# Nanobody substitutions against the Mucor RNA helicase dbp10

The target was the ATP-dependent RNA helicase dbp10 from Mucor, and the sequence used may represent a single domain.

Target sequence: MAHSNLPQPAIFNHVKHHYDELTTTLQPFLDRHAPNASKLTIDDDNVGRGLICAFANGSSKIEGVMLYLKKPEIQRYLEKQGYKCTPCPASTVIQCVMTNKSSSSLAKL

The site lay across target strands and neighbouring loops. The strands presented nonpolar side chains (L51, C53, F55, I62, V65, M66, V93) alongside polar and charged ones (K39, T41, D43, D44, Q95). The loops contributed D45, N46, V47, R49, C88, S91 and T92.

The binder was a 115-residue nanobody, numbered here sequentially rather than by an antibody scheme.

Starting sequence: QLQLVESGGGLVQAGGSMRLSCAASRNIDAYTMGWHRQAPGKQRELVAKIFLSFTYYADSVKGRFTISRDNTKNTVYLQMNSLKVEDTAVYYCAARSALTGRYYWGQGTQVTVSS

A model of the two together, with the target as the first chain:
Amino acid sequence: MAHSNLPQPAIFNHVKHHYDELTTTLQPFLDRHAPNASKLTIDDDNVGRGLICAFANGSSKIEGVMLYLKKPEIQRYLEKQGYKCTPCPASTVIQCVMTNKSSSSLAKL
Amino acid sequence: QLQLVESGGGLVQAGGSMRLSCAASRNIDAYTMGWHRQAPGKQRELVAKIFLSFTYYADSVKGRFTISRDNTKNTVYLQMNSLKVEDTAVYYCAARSALTGRYYWGQGTQVTVSS
């Protein structure tokens, strides 16, 4: 019987969970809540899952979901969609705001 | 700026029940609210926390304690059932901002469980 320290099966399981979380949880959350959010936040929970929250414009109301994705993975995904993400001082929280089309394209300046 | 005031502590016999309350000075929707405790000579430990629909309990209290919140009253509760002498501690309410990760702490309330 193969020894349990063979890493490739665990790596494949991580990749499968990663892809599924993007398509079944993260993107639908963004589609539903990001259009009306002034800010998104990314954080980790106590058990190594990622947390993403959407803060409504001018409101204390928030929406959030736990993901089987780590904080850097969530951040990279948001940055590819045009968010600018900035870590909060002395904290694990990362705040992300959508840069408008003219602002992001004008980074040429 | 967020102020937290605990209440509901006191003396209770083992096997009994007690409910703690934590009143916040403002809306708590964007905070992870939690209870920590510190027994004499021991480190402060997380007991339970709640954020949106997500809850967490320490193994030592799971099945006996229940955290809940009422956002219209800006209040979080800890229902403690089947109390044991080892539950004796000062219980602190904590709030952690989901936006910044900053912590705010109450002054604590004593819970004493007698045999």

In the starting binder, N27 and A30 of CDR1 met target S60 and I62, respectively. In CDR2, K49 hydrogen-bonded to target N46, while F51, L52 and F54 covered nonpolar strand residues. CDR3 engaged through R96, L99 and T100.

All structures and outcomes were computed predictions, with nothing measured in a laboratory. Each variant was made from, and compared with, the best design so far, called the current lead.

## R96T and T100V

The binder with R96T and T100V was predicted to bind far less avidly than the starting design. In CDR3, R96 had formed a salt bridge with target D43 and a hydrogen bond to target T92, while T100 had a backbone hydrogen bond to target S91. The variant could not be placed reliably, so neither substitution could be singled out.

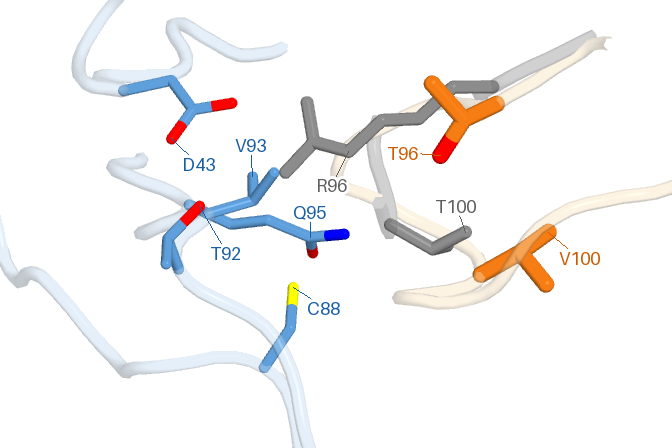
R96T and T100V laid onto the earlier pose near target D43, T92 and V93, with old side chains gray, new ones orange and target residues blue. The close-ups each come from a single predicted structure, whose polar contacts are dashed; the text goes by what most predictions agree on, which may be fewer bonds.

## S97I and G101N

S97I with G101N was likely very detrimental to binding. Both CDR3 residues had only grazed target V93, with G101 also near target S91, and no dependable binding geometry emerged afterwards. Such light contacts did not explain the loss, although the loop may need glycine's flexibility or small size.

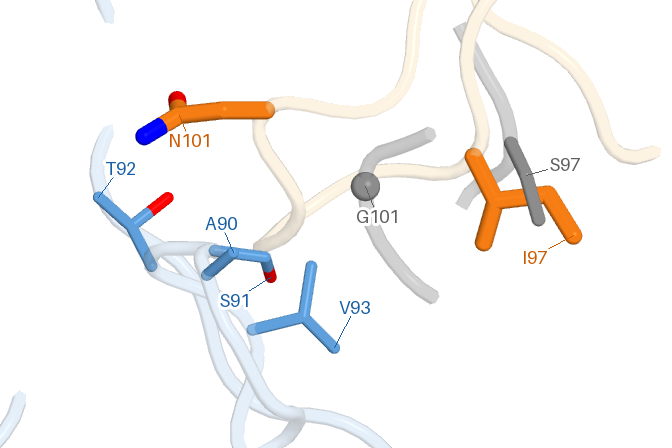
G101N and S97I laid onto the earlier pose beside target A90, S91, T92 and V93.

## F54T and L99H

The interface after F54T and L99H was predicted to be much less stable. Binder F54 had rested on target V65 and M66, and binder L99 on target K39, F55 and Q95. Making both side chains more polar may have cost nonpolar packing, but the variant's placement was too uncertain to tell.

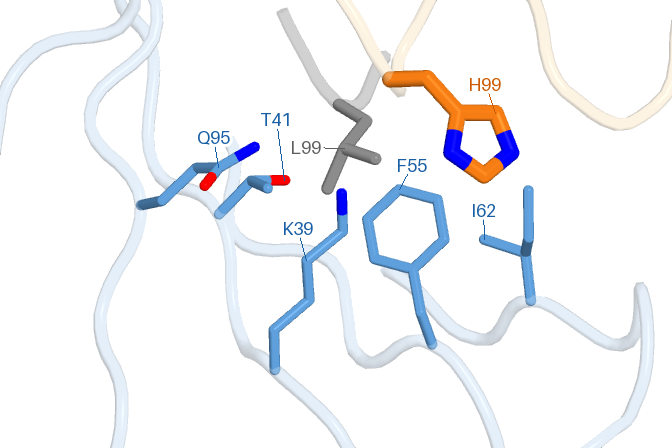
L99H with target K39, T41, F55, I62 and Q95.

## F54A and T100S

The complex with F54A and T100S was modelled as less tight than that of the current lead. Binder A54 scarcely reached target M66, whereas S100 kept the backbone hydrogen bond to target S91. Binder L52, Y56 and A98 gained contacts, but L99 lost its packing against target K39 and Q95. The missing aromatic ring was the likelier cause, though it was not tested alone.

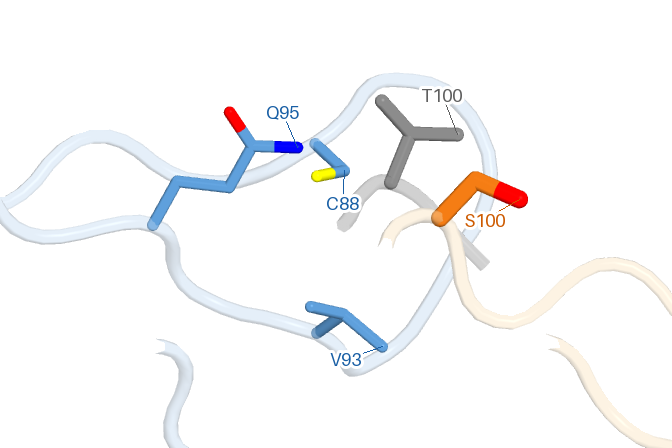
T100S with target C88, V93 and Q95.

## D29T and F54I

D29T with F54I greatly weakened predicted binding. D29 in CDR1 had only brushed target S60 and I62, while F54 had lain against target V65 and M66. No reliable complex emerged. Isoleucine is nonpolar but branched, so the flat shape of F54 may have mattered, although D29T could also have contributed.

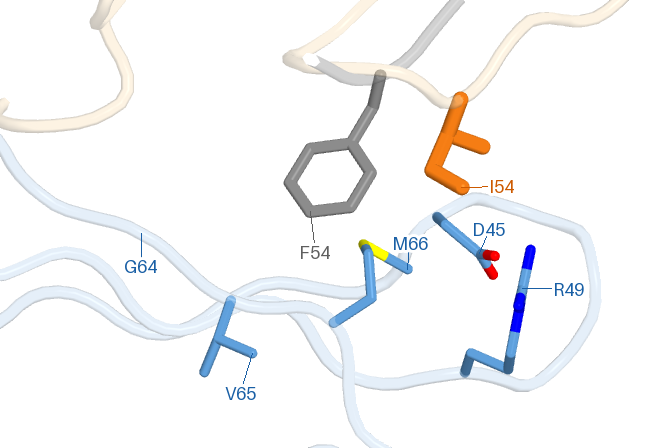
F54I with target D45, R49, G64, V65 and M66.

## T55I and R96K

The binder with T55I and R96K was expected to bind more avidly, and it became the current lead. Binder K96 preserved the positive charge, the salt bridge to target D43 and the hydrogen bond to target T92. CDR2 position 55 had no persistent contact before or after.

Elsewhere, binder Y56 settled against target V47 and A98 gained a backbone hydrogen bond to target T41, while L99 lost packing against target Q95. The benefit may have come from small loop adjustments, attributable to either substitution.

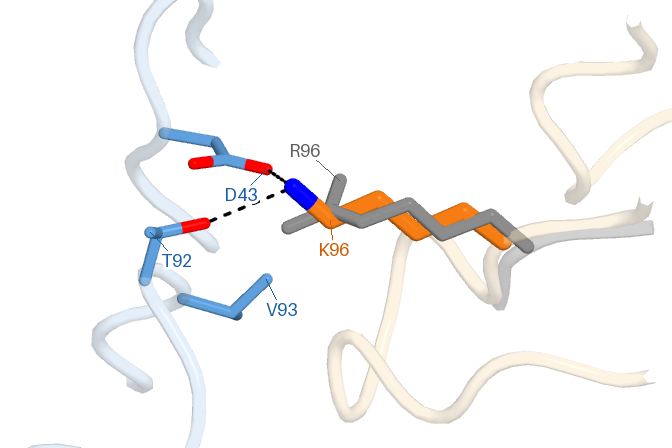
R96K with target D43, T92 and V93.

## F51A, S53Q, A98I and L99E

Together, F51A, S53Q, A98I and L99E were likely beneficial for predicted binding, and all were carried forward. In CDR3, E99 kept leucine's contact with target F55 and its backbone hydrogen bond to target Q95, adding packing and a salt bridge with target K39. Binder I98 exchanged the bond to target T41 for packing against target C53 and F55.

In CDR2, A51 gave up phenylalanine's packing against target L51, C53 and I62, but F54 now reached target L51. Binder Q53 only skimmed target G64. Charge pairing and redistributed nonpolar packing plausibly helped, though no substitution was isolated.

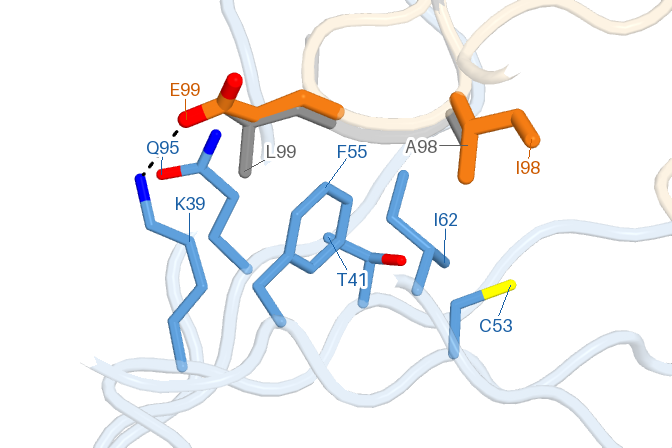
L99E and A98I with target K39, C53, F55 and Q95.

## K49Y, Y56M, K96N and G101I

The interface after K49Y, Y56M, K96N and G101I was computed to be far less stable. Binder K49 and Y56 had leaned on target D45 and V47, respectively, K96 had paired with target D43, and G101 had sat near target S91 and V93. With both loops altered and no trustworthy placement, the cause remained unresolved.

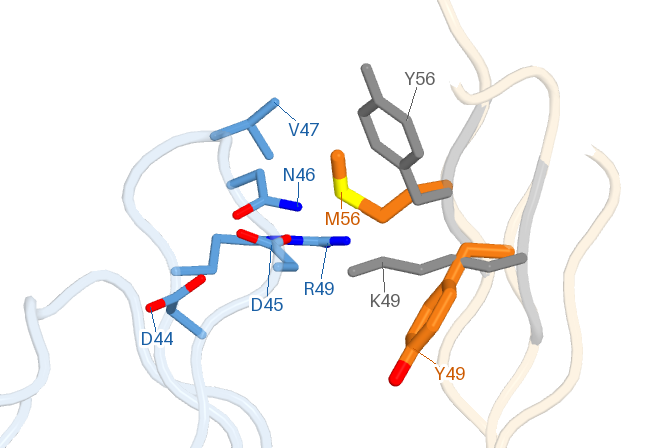
K49Y and Y56M laid onto the earlier pose near target D45, N46, V47 and R49.

## Q53R, I98P, E99L and T100S

The variant with Q53R, I98P, E99L and T100S was predicted to bind far less tightly than the current lead. It had no well-defined position on the target. Leucine could not replace the salt bridge from binder E99 to target K39, and proline may have constrained CDR3 where I98 had met target C53 and F55. Effects of Q53R and T100S could not be excluded.

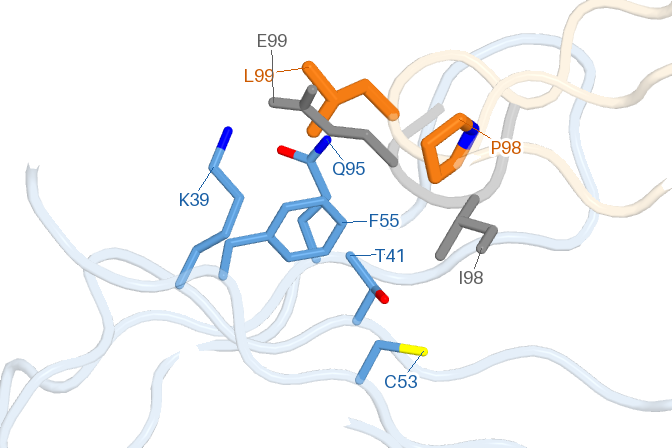
E99L and I98P laid onto the earlier pose near target K39, C53, F55 and Q95.

## I98P and E99L

I98P and E99L by themselves sharply weakened modelled binding. Binder P98 still contacted target C53 and F55 and gained a backbone hydrogen bond to target T41, while L99 kept glutamate's contacts except the salt bridge. However, the binder shifted: A30 and L52 gained packing, but F54 lost its hold on target L51, G64 and V65. The missing charge, a stiffer loop or both may have unsettled the wider interface.

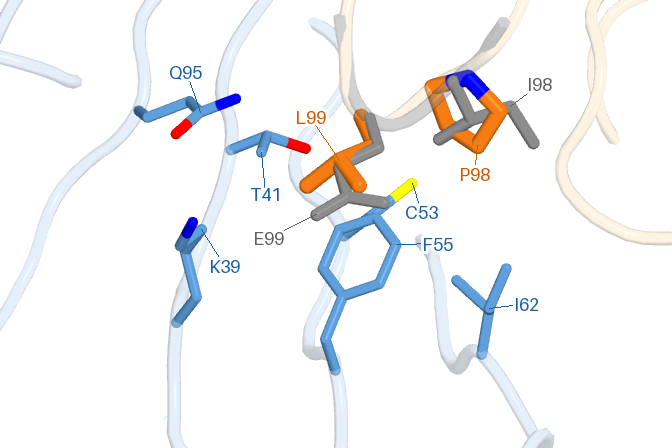
E99L and I98P with target K39, T41, C53 and F55.

## Y56T and S97V

The binder with Y56T and S97V was predicted to bind more avidly and became the current lead. Binder T56 retained tyrosine's contact with target V47, added packing against target D45 and hydrogen-bonded to target R49. Nearby, binder I55 gained a backbone hydrogen bond to target R49, and binder K49 bonded to the backbone of target D44.

In CDR3, V97 made no lasting contact and I98 lost packing against target F55. The smaller threonine plausibly let CDR2 fit this polar target loop more closely, although V97 may have helped indirectly.

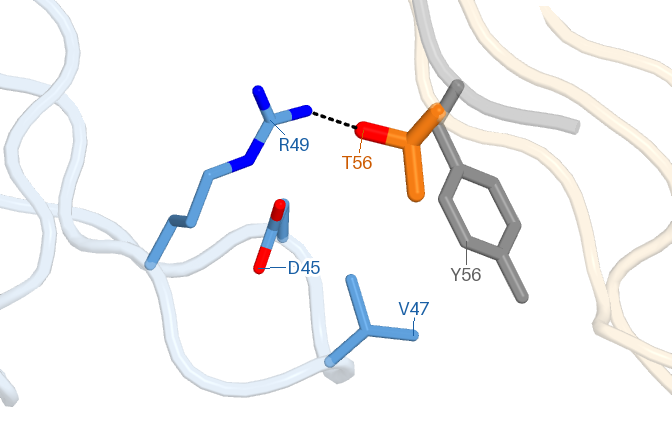
Y56T with target D45, V47 and R49.

## K49Y and L52Y

K49Y with L52Y was expected to be detrimental to binding. Binder Y49 lay against target D45 and M66 but lacked lysine's hydrogen bonds to target D44 and N46. Binder Y52 met target G64 instead of I62. Although A51 and I98 gained packing, F54 lost its packing against target L51 and G64. The bulkier rings may have disrupted a fit that relied partly on hydrogen bonds.

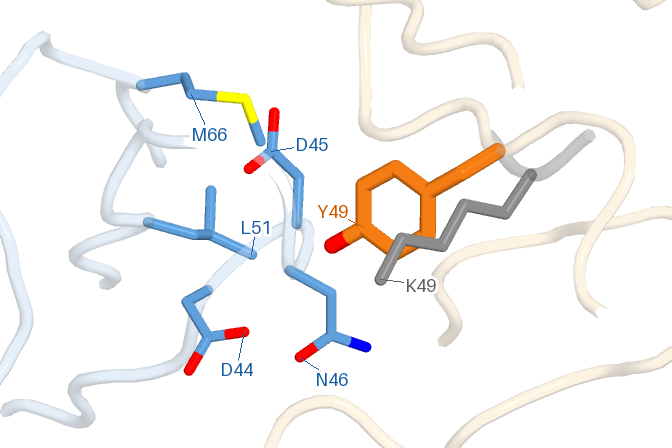
K49Y with target D44, D45, N46, L51 and M66.

## Y57V and G101D

The modelled interface after Y57V and G101D was much less stable. Binder Y57 had only lightly met target V47, as had G101 with target S91 and V93, and the variant could not be positioned with confidence. The contacts offered little explanation. Every replacement of G101 fared badly, suggesting a role in loop shape, but each came with other substitutions.

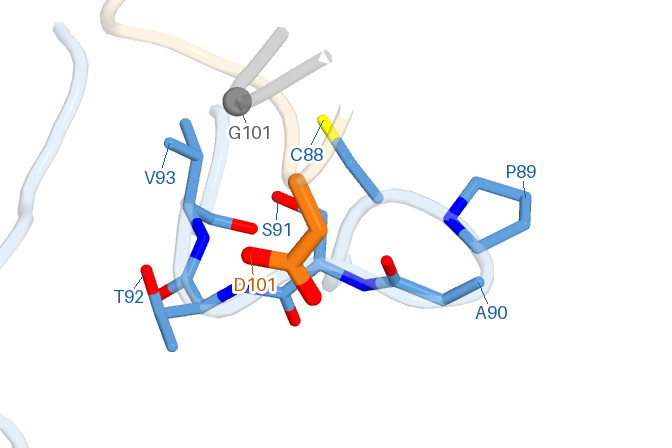
G101D laid onto the earlier pose beside target C88 through V93.

## E99A and T100G

The complex with E99A and T100G was computed to be far less tight. Binder A99 still touched target F55 but lost the contacts with target K39 and Q95. The backbone hydrogen bond to target S91 passed from binder position 100 to G101. Lost charge pairing and a floppier CDR3 were both plausible causes.

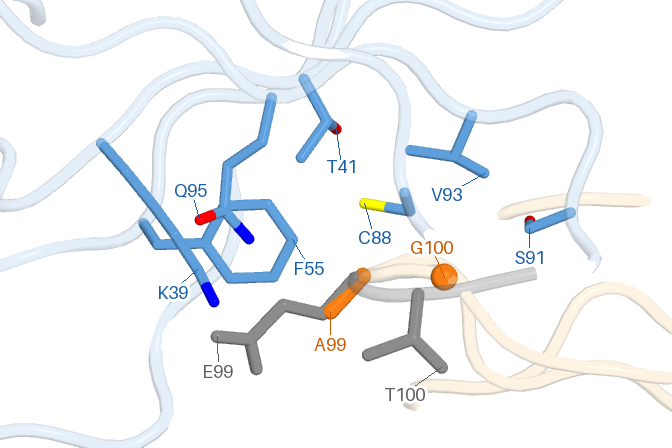
E99A and T100G with target K39, F55, S91, V93 and Q95.

## L52F, I55Q, K96S and E99W

L52F, I55Q, K96S and E99W together severely weakened predicted binding. The replaced binder residues had engaged target I62, R49, D43 and K39, respectively, and no credible bound arrangement remained. Tryptophan removed the charge facing target K39 and added considerable bulk, but its share of the loss was unknown.

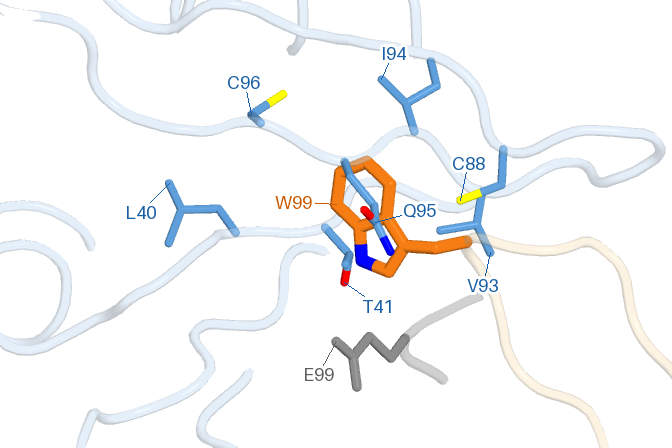
E99W laid onto the earlier pose near target T41, V93 and Q95.

## K96R and E99V

The binder with K96R and E99V was expected to bind less avidly than the current lead. Binder R96 reproduced lysine's bonds to target D43 and T92. V99 kept the packing against target K39 and F55 and the backbone bond to target Q95, and I98 regained target F55. The evident loss was the salt bridge to target K39, which supported a role for the negative charge, although K96R also reversed part of an earlier gain.

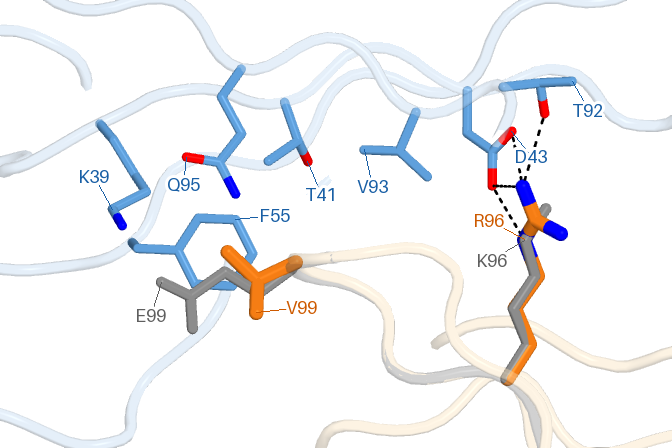
E99V and K96R with target K39, D43, F55, T92 and Q95.

## I55L and K96Q

I55L with K96Q was predicted to be roughly neutral for binding, and the current lead was retained. Binder L55 kept the backbone hydrogen bond to target R49, as might be expected of a conservative swap. Q96 lost the bonds to target D43 and T92 and made only glancing contact. That salt bridge therefore appeared dispensable in this background, perhaps offset by new packing of binder L52 against target G64.

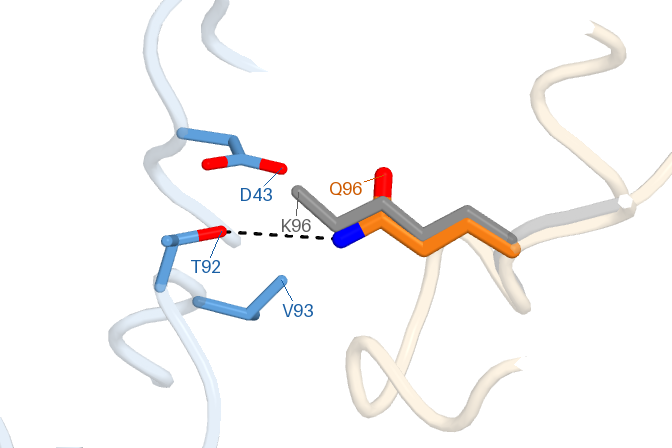
K96Q with target D43, T92 and V93.

## The final design

The best design was the lead established by Y56T and S97V. It carried F51A, S53Q, T55I and Y56T in CDR2, and R96K, S97V, A98I and L99E in CDR3. Its interface was modelled with confidence, and its predicted binding was far better than that of the starting design.

Final sequence: QLQLVESGGGLVQAGGSMRLSCAASRNIDAYTMGWHRQAPGKQRELVAKIALQFITYADSVKGRFTISRDNTKNTVYLQMNSLKVEDTAVYYCAAKVIETGRYYWGQGTQVTVSS

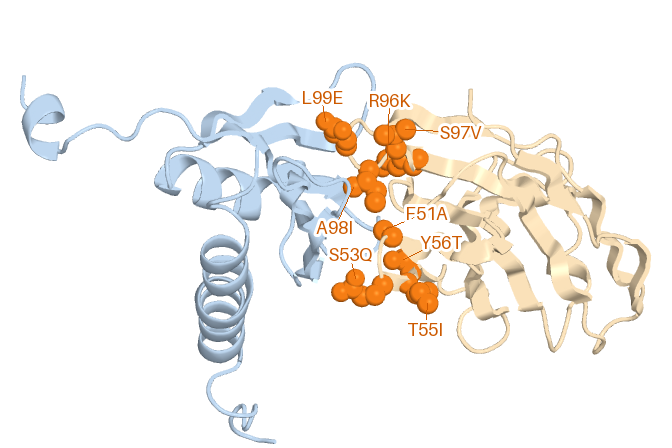
The final complex, with the target pale blue, the binder pale orange and side chains that differ from the start as orange spheres.

## What this target wants from a binder

In CDR2, the predictions favored an aromatic F54 over target L51, G64, V65 and M66, with a nonpolar L52 against target I62. They also favored hydrogen-bonding partners for the adjacent polar stretch: binder K49 for target D44 and N46, and a compact T56 for target R49. Binder position 55 contributed a backbone bond and accepted isoleucine or leucine.

In CDR3, they favored an acidic E99 beside target K39, a nonpolar I98 on target C53, and a backbone bond from T100 to target S91. Binder K96 paired with target D43, although glutamine was tolerated alongside I55L.

The predictions disfavored variants that replaced binder F54 or G101, removed the charge of E99, or introduced tyrosine at 49, proline at 98 or glycine at 100. Because substitutions always came in groups, each of these preferences remained an inference.